Side-chain substitutions in a calmodulin minibinder

The starting design was a helical minibinder of 94 residues that had no well-defined seat on its target, the calcium sensor calmodulin. All structures and outcomes described here were computed, and they express the predicted quality of an interface without support from experiment.

The target sequence was: MSSNQYDSQASTNYKEAFALFDKRGNGRVTVDSLGDLLRACGQNPTLSEIKDLEQNAGSEFDFETFQRILNRPGGFRDPGEPEEYCRGFQVFDKDMTGFIGVGQIKYILTNLGEKMSEDEVDELLKAVDTSSGQVNYTDLVRTILAN

The starting binder sequence was: SLAMSEKGVSLMSLEADIVRKLGGKTVDEQKKILEGFVKKHPDQKIAIGYTLLGVLAMEKGIKDKKELVSQLDNYKSVFDEKDKKEIEKKVEKQ

This is the structural model for those sequences.
Amino acid sequence: MSSNQYDSQASTNYKEAFALFDKRGNGRVTVDSLGDLLRACGQNPTLSEIKDLEQNAGSEFDFETFQRILNRPGGFRDPGEPEEYCRGFQVFDKDMTGFIGVGQIKYILTNLGEKMSEDEVDELLKAVDTSSGQVNYTDLVRTILAN
Amino acid sequence: SLAMSEKGVSLMSLEADIVRKLGGKTVDEQKKILEGFVKKHPDQKIAIGYTLLGVLAMEKGIKDKKELVSQLDNYKSVFDEKDKKEIEKKVEKQ
Repeated sequence: MSSNQYDSQASTNYKEAFALFDKRGNGRVTVDSLGDLLRACGQNPTLSEIKDLEQNAGSEFDFETFQRILNRPGGFRDPGEPEEYCRGFQVFDKDMTGFIGVGQIKYILTNLGEKMSEDEVDELLKAVDTSSGQVNYTDLVRTILAN
Repeated sequence: SLAMSEKGVSLMSLEADIVRKLGGKTVDEQKKILEGFVKKHPDQKIAIGYTLLGVLAMEKGIKDKKELVSQLDNYKSVFDEKDKKEIEKKVEKQ
């Protein structure tokens, strides 16, 4: 399932996404952007996966290298389908910033599915940055799925 | 923390399922789907309605909170005026 056309992160093709992360304009992206680039292309690797991929990418990578990483076995076959969970939060991220308010996260987590208590949510949110009043929900999903 | 992880996954699965099933559907189709979710999760009716508004905001590009809440007028068979007021409270707090 490597070509999901309705992925909310895939409004641009992979080459356009790569170009947005190519800050130097030299056809190469720094390895510290690999995770964000993969997520922009519809994958939701764990932090552990990203660390492993970075070890094999060198300090910078070109588009051909990125395509091999993107098309790796299991790339779009992530455990727990993190992308689908991110889409659940994305409907509240009208400007597609990657962030939603802490209040929105708390409401969702305490009122849908197997409801978490407010204390459980507060403990969970300690694992992510809430200092701005907003939460990177991709990071939240990855934190939940990595445990 | 393992119990918290399992609960978090279960919660995210329901929200994701609602978003996936409502996306790209007509109002009449969405009403039937919402009736199913409310029947299965009657204690989560308000949060289901809040999630519906998230889907509509994304699909229709609605940014105004009052305009967004007014969309519930198309779903009165599922969410009555009491429900609409409760959902509105959640929208206004965000």

Each mutant was made from the working design, the best one up to that point, and was compared with it.

The first mutant carried G54→F, putting an aromatic ring in the binder's third helix, where the glycine had no assignable contacts. The calculation disfavored it. The binder's placement remained uncertain, so no contact explained the result, and the starting design was kept.

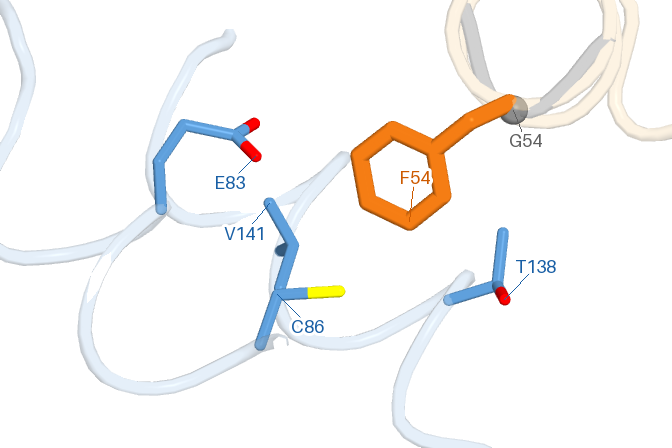
G54→F with target E83, C86, T138 and V141, showing the old residue in gray, the new one in orange and the target's residues in blue. Dashes in these pictures mark polar contacts in a single prediction; a bond that most other predictions lack is treated as absent in the text.

S5→R lengthened a small polar residue in the binder's first helix, likewise without known partners. This substitution was strongly favored and entered the working design. The binder now took a definite position, with R5 hydrogen bonding to the backbone of target L145 and resting against target N147. Arginine probably had the reach to secure the helix at calmodulin's C-terminal end.

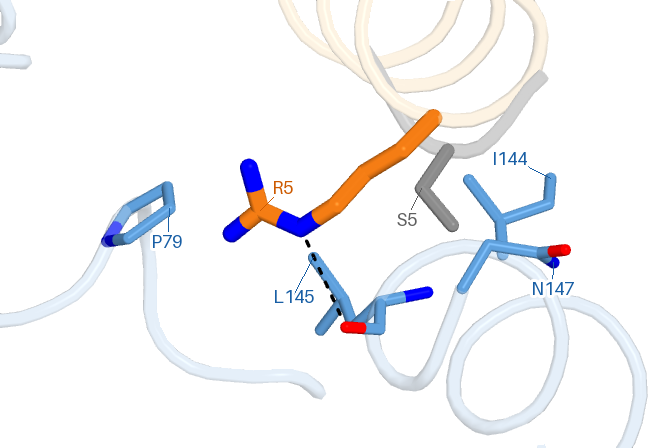
S5→R with target P79, I144, L145 and N147.

D17→L replaced a first-helix aspartate that had no consistent contact with calmodulin. It was expected to hurt badly and was dropped. The complex lost its defined arrangement, for reasons the contacts did not reveal.

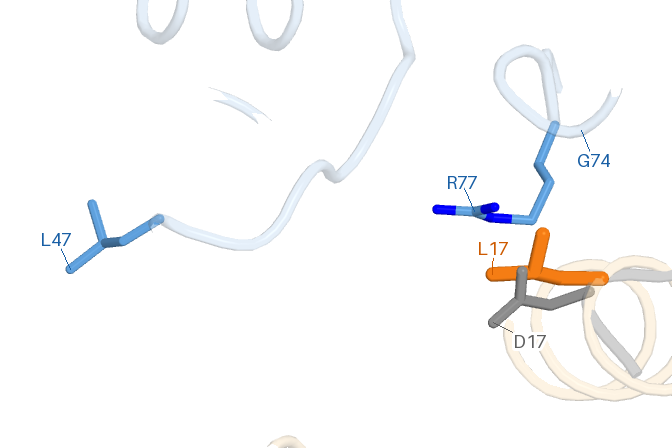
D17→L with target L47, G74 and R77.

The next mutant combined V9→Y and S13→E in the first helix with S70→K in the fourth. Binder V9 had brushed target Y85, I144 and L145, binder S13 had grazed the same tyrosine, and binder S70 had no regular partner. The set was strongly disfavored and left no reliable placement. Larger residues may have crowded the surface around target Y85, but the three effects could not be separated.

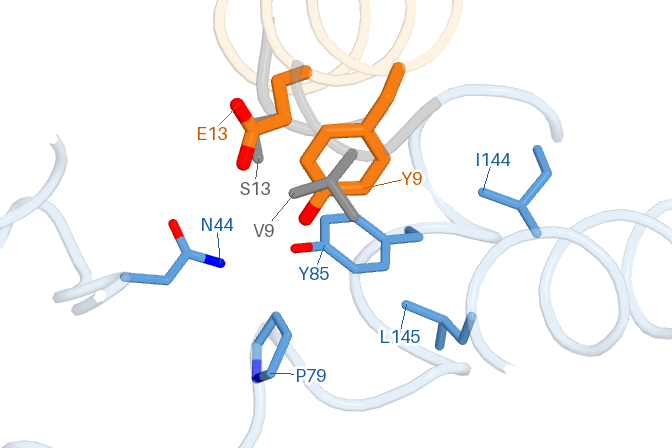
V9→Y and S13→E, overlaid on the earlier pose, with target Y85, I144 and L145.

G54→V added a branched side chain where the binder's glycine now lay just within reach of target V91 and F92. The calculation disfavored it heavily, and the binder no longer settled in one place. Although these neighbors were hydrophobic, the helix apparently passed too close to admit a valine.

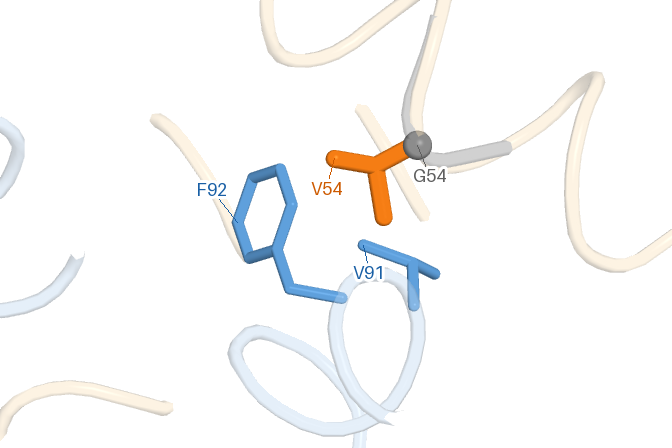
G54→V, overlaid on the earlier pose, with target V91 and F92.

L11→W, M12→Y and V55→L were made together. In the first helix, L11 had rested on target F89, I108, L109 and L112, and M12 on target Y85, F89, V141, I144 and L145. Binder V55 had only skimmed target V91. The combination was expected to hurt greatly, and no dependable complex emerged. Bulky rings probably overfilled an occupied hydrophobic surface, though no single substitution could be blamed.

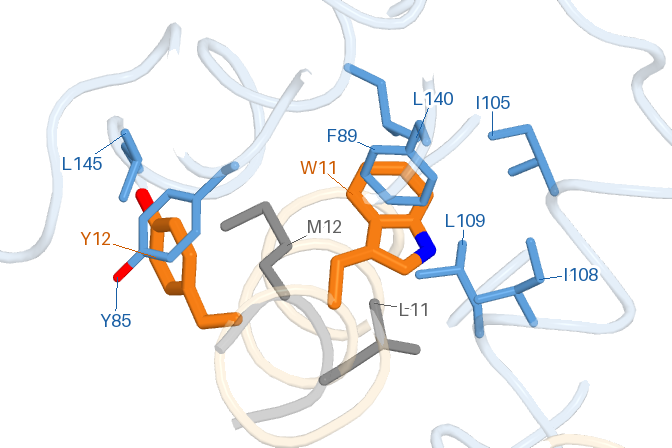
L11→W and M12→Y, overlaid on the earlier pose, with target Y85, F89, I108, L109 and L145.

Y50→L removed a third-helix tyrosine that lay against target F92 and Y107 and hydrogen bonded to target Q104. This mutant was strongly disfavored, and its position on calmodulin became uncertain. Leucine preserved hydrophobic character but offered neither a flat ring nor a hydroxyl, suggesting that the site depended on one or both.

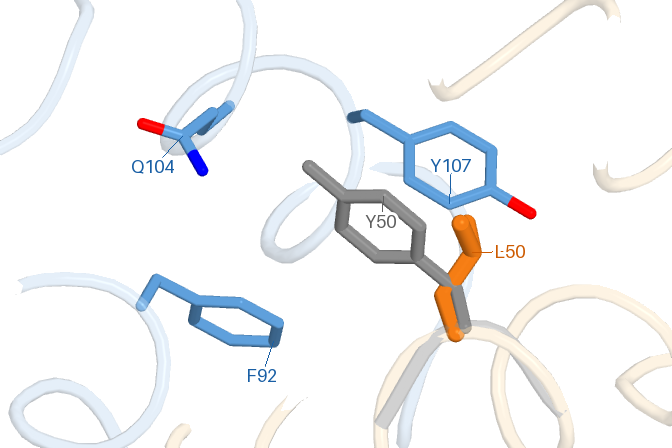
Y50→L, overlaid on the earlier pose, with target F92, Q104 and Y107.

A47→I enlarged an alanine one turn earlier, which nestled among target Y107, N111 and L112 and made a backbone hydrogen bond to that tyrosine. The calculation disfavored it by a wide margin and gave no secure placement. A methyl group seemed to fit this niche closely, so isoleucine may have held the helices apart.

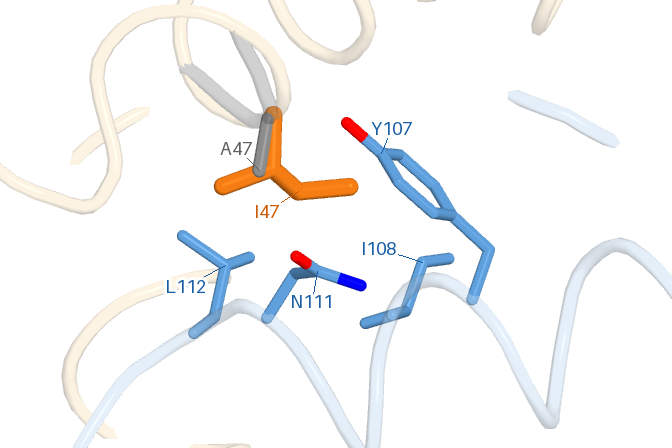
A47→I, overlaid on the earlier pose, with target Y107, I108, N111 and L112.

I46→V shortened the adjacent binder residue, which made only glancing contact with target Y107. It was expected to make little difference and was not retained. Valine kept the same light touch, while binder L11 gained contact with target M116 and binder M4 lost contact with target E120. The missing carbon probably contributed little at this peripheral site.

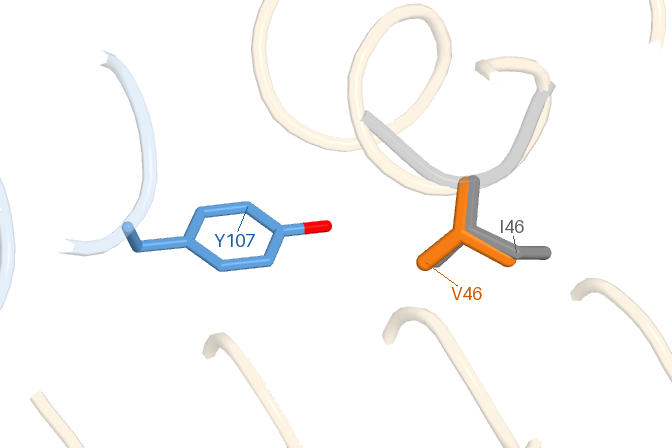
I46→V with target Y107.

G54→F was then made in the design containing R5, where the glycine lightly met target V91 and F92. It was expected to hurt severely, and the binder lost its defined position. Together with the valine result, this suggested a lack of room at binder position 54.

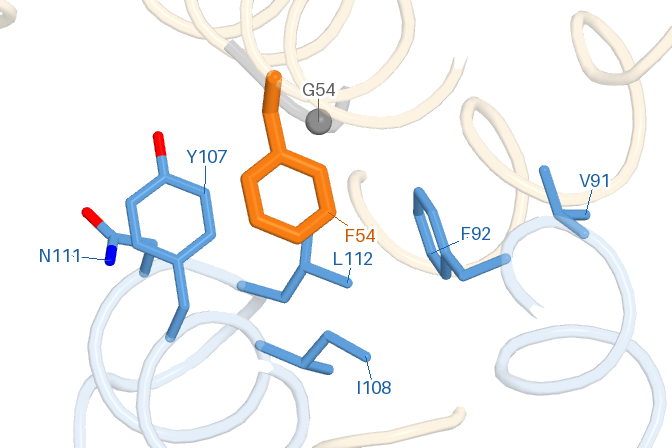
G54→F with target V91, F92, Y107, I108, N111 and L112.

K63→A removed a binder loop lysine that formed a salt bridge with target D95. The calculation was essentially indifferent, and the lysine stayed. Alanine had no lasting partner, while binder A16 gained contact with target E84. The bridge may have been worth little, as is common where water competes for charges, or the new contact may have offset its loss.

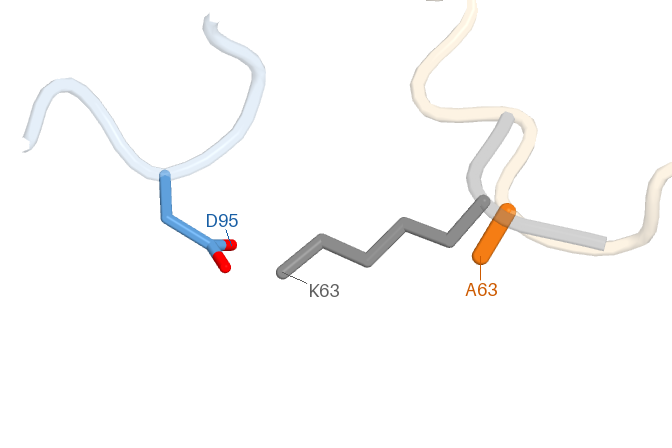
K63→A with target D95.

A47→V returned to the alanine lodged against target Y107, N111 and L112, with a smaller increase in bulk than isoleucine. The mutant was strongly disfavored and could not be placed reliably. Even two extra methyl groups appeared excessive, and branching next to the backbone may also have strained the helix.

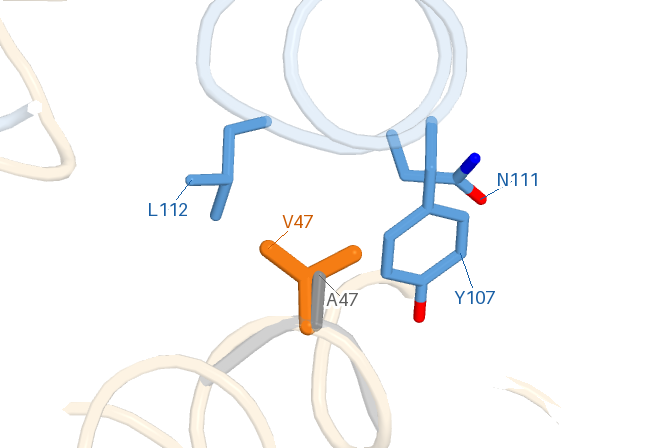
A47→V, overlaid on the earlier pose, with target Y107, N111 and L112.

L11→A trimmed the first-helix leucine that contacted target F89, I108, L109 and L112. It was expected to help greatly and joined R5 in the working design. Alanine retained only target L109 and L112, and binder M12 lost target L145. However, binder M4, L14 and E15 gained contacts with target M116, L112 and I108, respectively. The smaller residue probably let the helix settle better along its length, so a side chain with many contacts could still have been an obstacle.

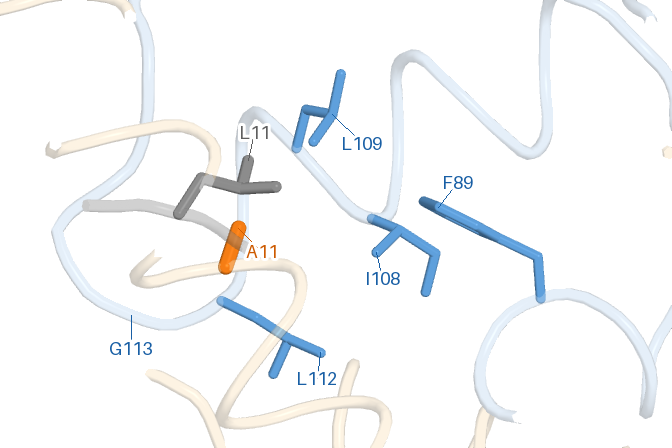
L11→A with target F89, I108, L109, L112 and G113.

Another mutant carried R5→T, E6→A and D43→N, each removing a charge. Binder R5 had engaged target L145 and N147, binder E6 had leaned on target R39, and binder D43, in a loop, had formed a salt bridge with target K115. The combination was disfavored and set aside. Threonine still met target N147 but lost the backbone hydrogen bond, alanine had no stable partner, and asparagine made a backbone hydrogen bond to target K115 in place of the bridge. Binder A16 also parted from target E84. The lost polar links plausibly mattered, although their individual shares were unresolved.

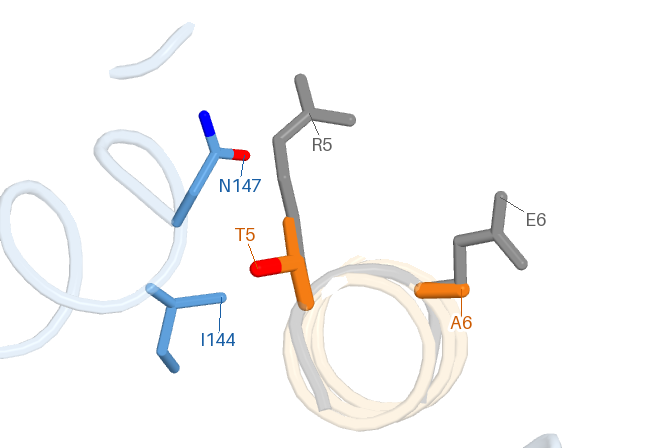
R5→T and E6→A with target I144 and N147.

A47→M introduced a long, flexible side chain where alanine sat among target Y107, N111 and L112. It was expected to hurt, and alanine was kept. The complex remained defined, with methionine touching those residues and target I108, but the backbone hydrogen bond disappeared. Binder E15 and Y50 both lost target I108, while binder R5 gained a hydrogen bond to target N44 and binder A16 met target Y85. Methionine seemed to gain room at its neighbors' expense. Its penalty was milder than those of valine and isoleucine, perhaps through flexibility, although the presence of binder A11 complicated that comparison.

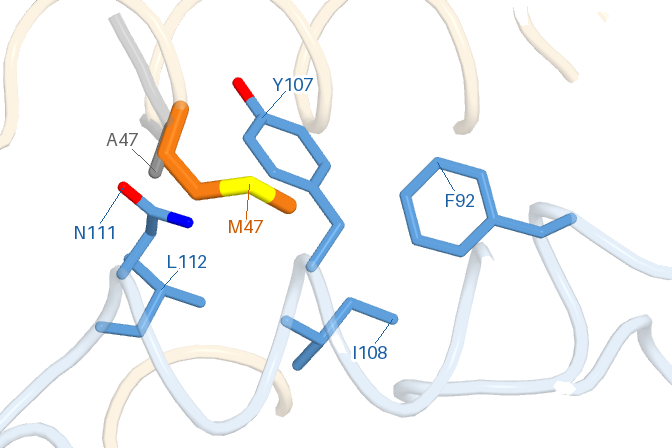
A47→M with target F92, Y107, I108, N111 and L112.

A3→S, E15→N and K90→V were introduced together. Binder A3 had no persistent contact, E15 in the first helix lay against target G88, I108 and L112, and K90 in the fifth helix touched target Y107. The calculation favored this mutant, and all three substitutions were kept. Binder N15 retained target I108 and L112 and hydrogen bonded to the backbone of target G88. Binder S3 remained free, V90 still met target Y107, and binder L2 gained target E114. Replacing a charge beside hydrophobic residues with a neutral hydrogen bond donor was a plausible benefit, but no mutant isolated it.

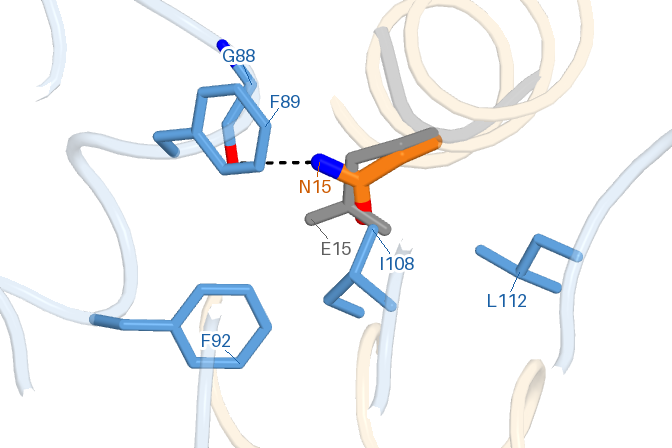
E15→N with target G88, F89, F92, I108 and L112.

This mutant was the best design overall. It carried A3→S, S5→R, L11→A, E15→N and K90→V, had a confidently predicted interface, and was strongly favored over the start.

Its sequence was: SLSMREKGVSAMSLNADIVRKLGGKTVDEQKKILEGFVKKHPDQKIAIGYTLLGVLAMEKGIKDKKELVSQLDNYKSVFDEKDKKEIEKVVEKQ

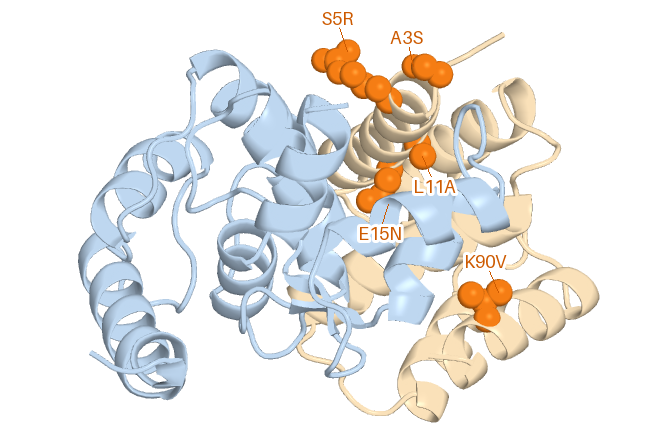
The whole final complex, with calmodulin in pale blue, the binder in pale orange and the side chains that differ from the start as orange spheres.

The predictions favored a binder that laid its first and third helices against the hydrophobic surface of calmodulin's C-terminal lobe. The largest gains came from arginine at binder position 5, which reached the target's terminal backbone, and alanine at position 11, which appeared to let neighboring residues pack. Tyrosine at binder position 50 supplied both ring contact and a hydrogen bond. Methionine at 12 and a neutral amide at 15 also belonged to the preferred interface, though they were varied only in combinations. Shortening binder I46 or removing the salt bridge of binder K63 made little predicted difference.

The calculation chiefly disfavored added bulk where the helices met the target. It preferred alanine at binder position 47 and glycine at 54 to every larger residue tried, and it opposed the combinations that put aromatic rings at 9, 11 and 12. It also argued against leucine in place of binder D17 and against stripping the charges at 5, 6 and 43 together. The favored pattern was small residues at the points of closest approach, larger hydrophobic ones where there was room, and polar groups within reach of the target's backbone.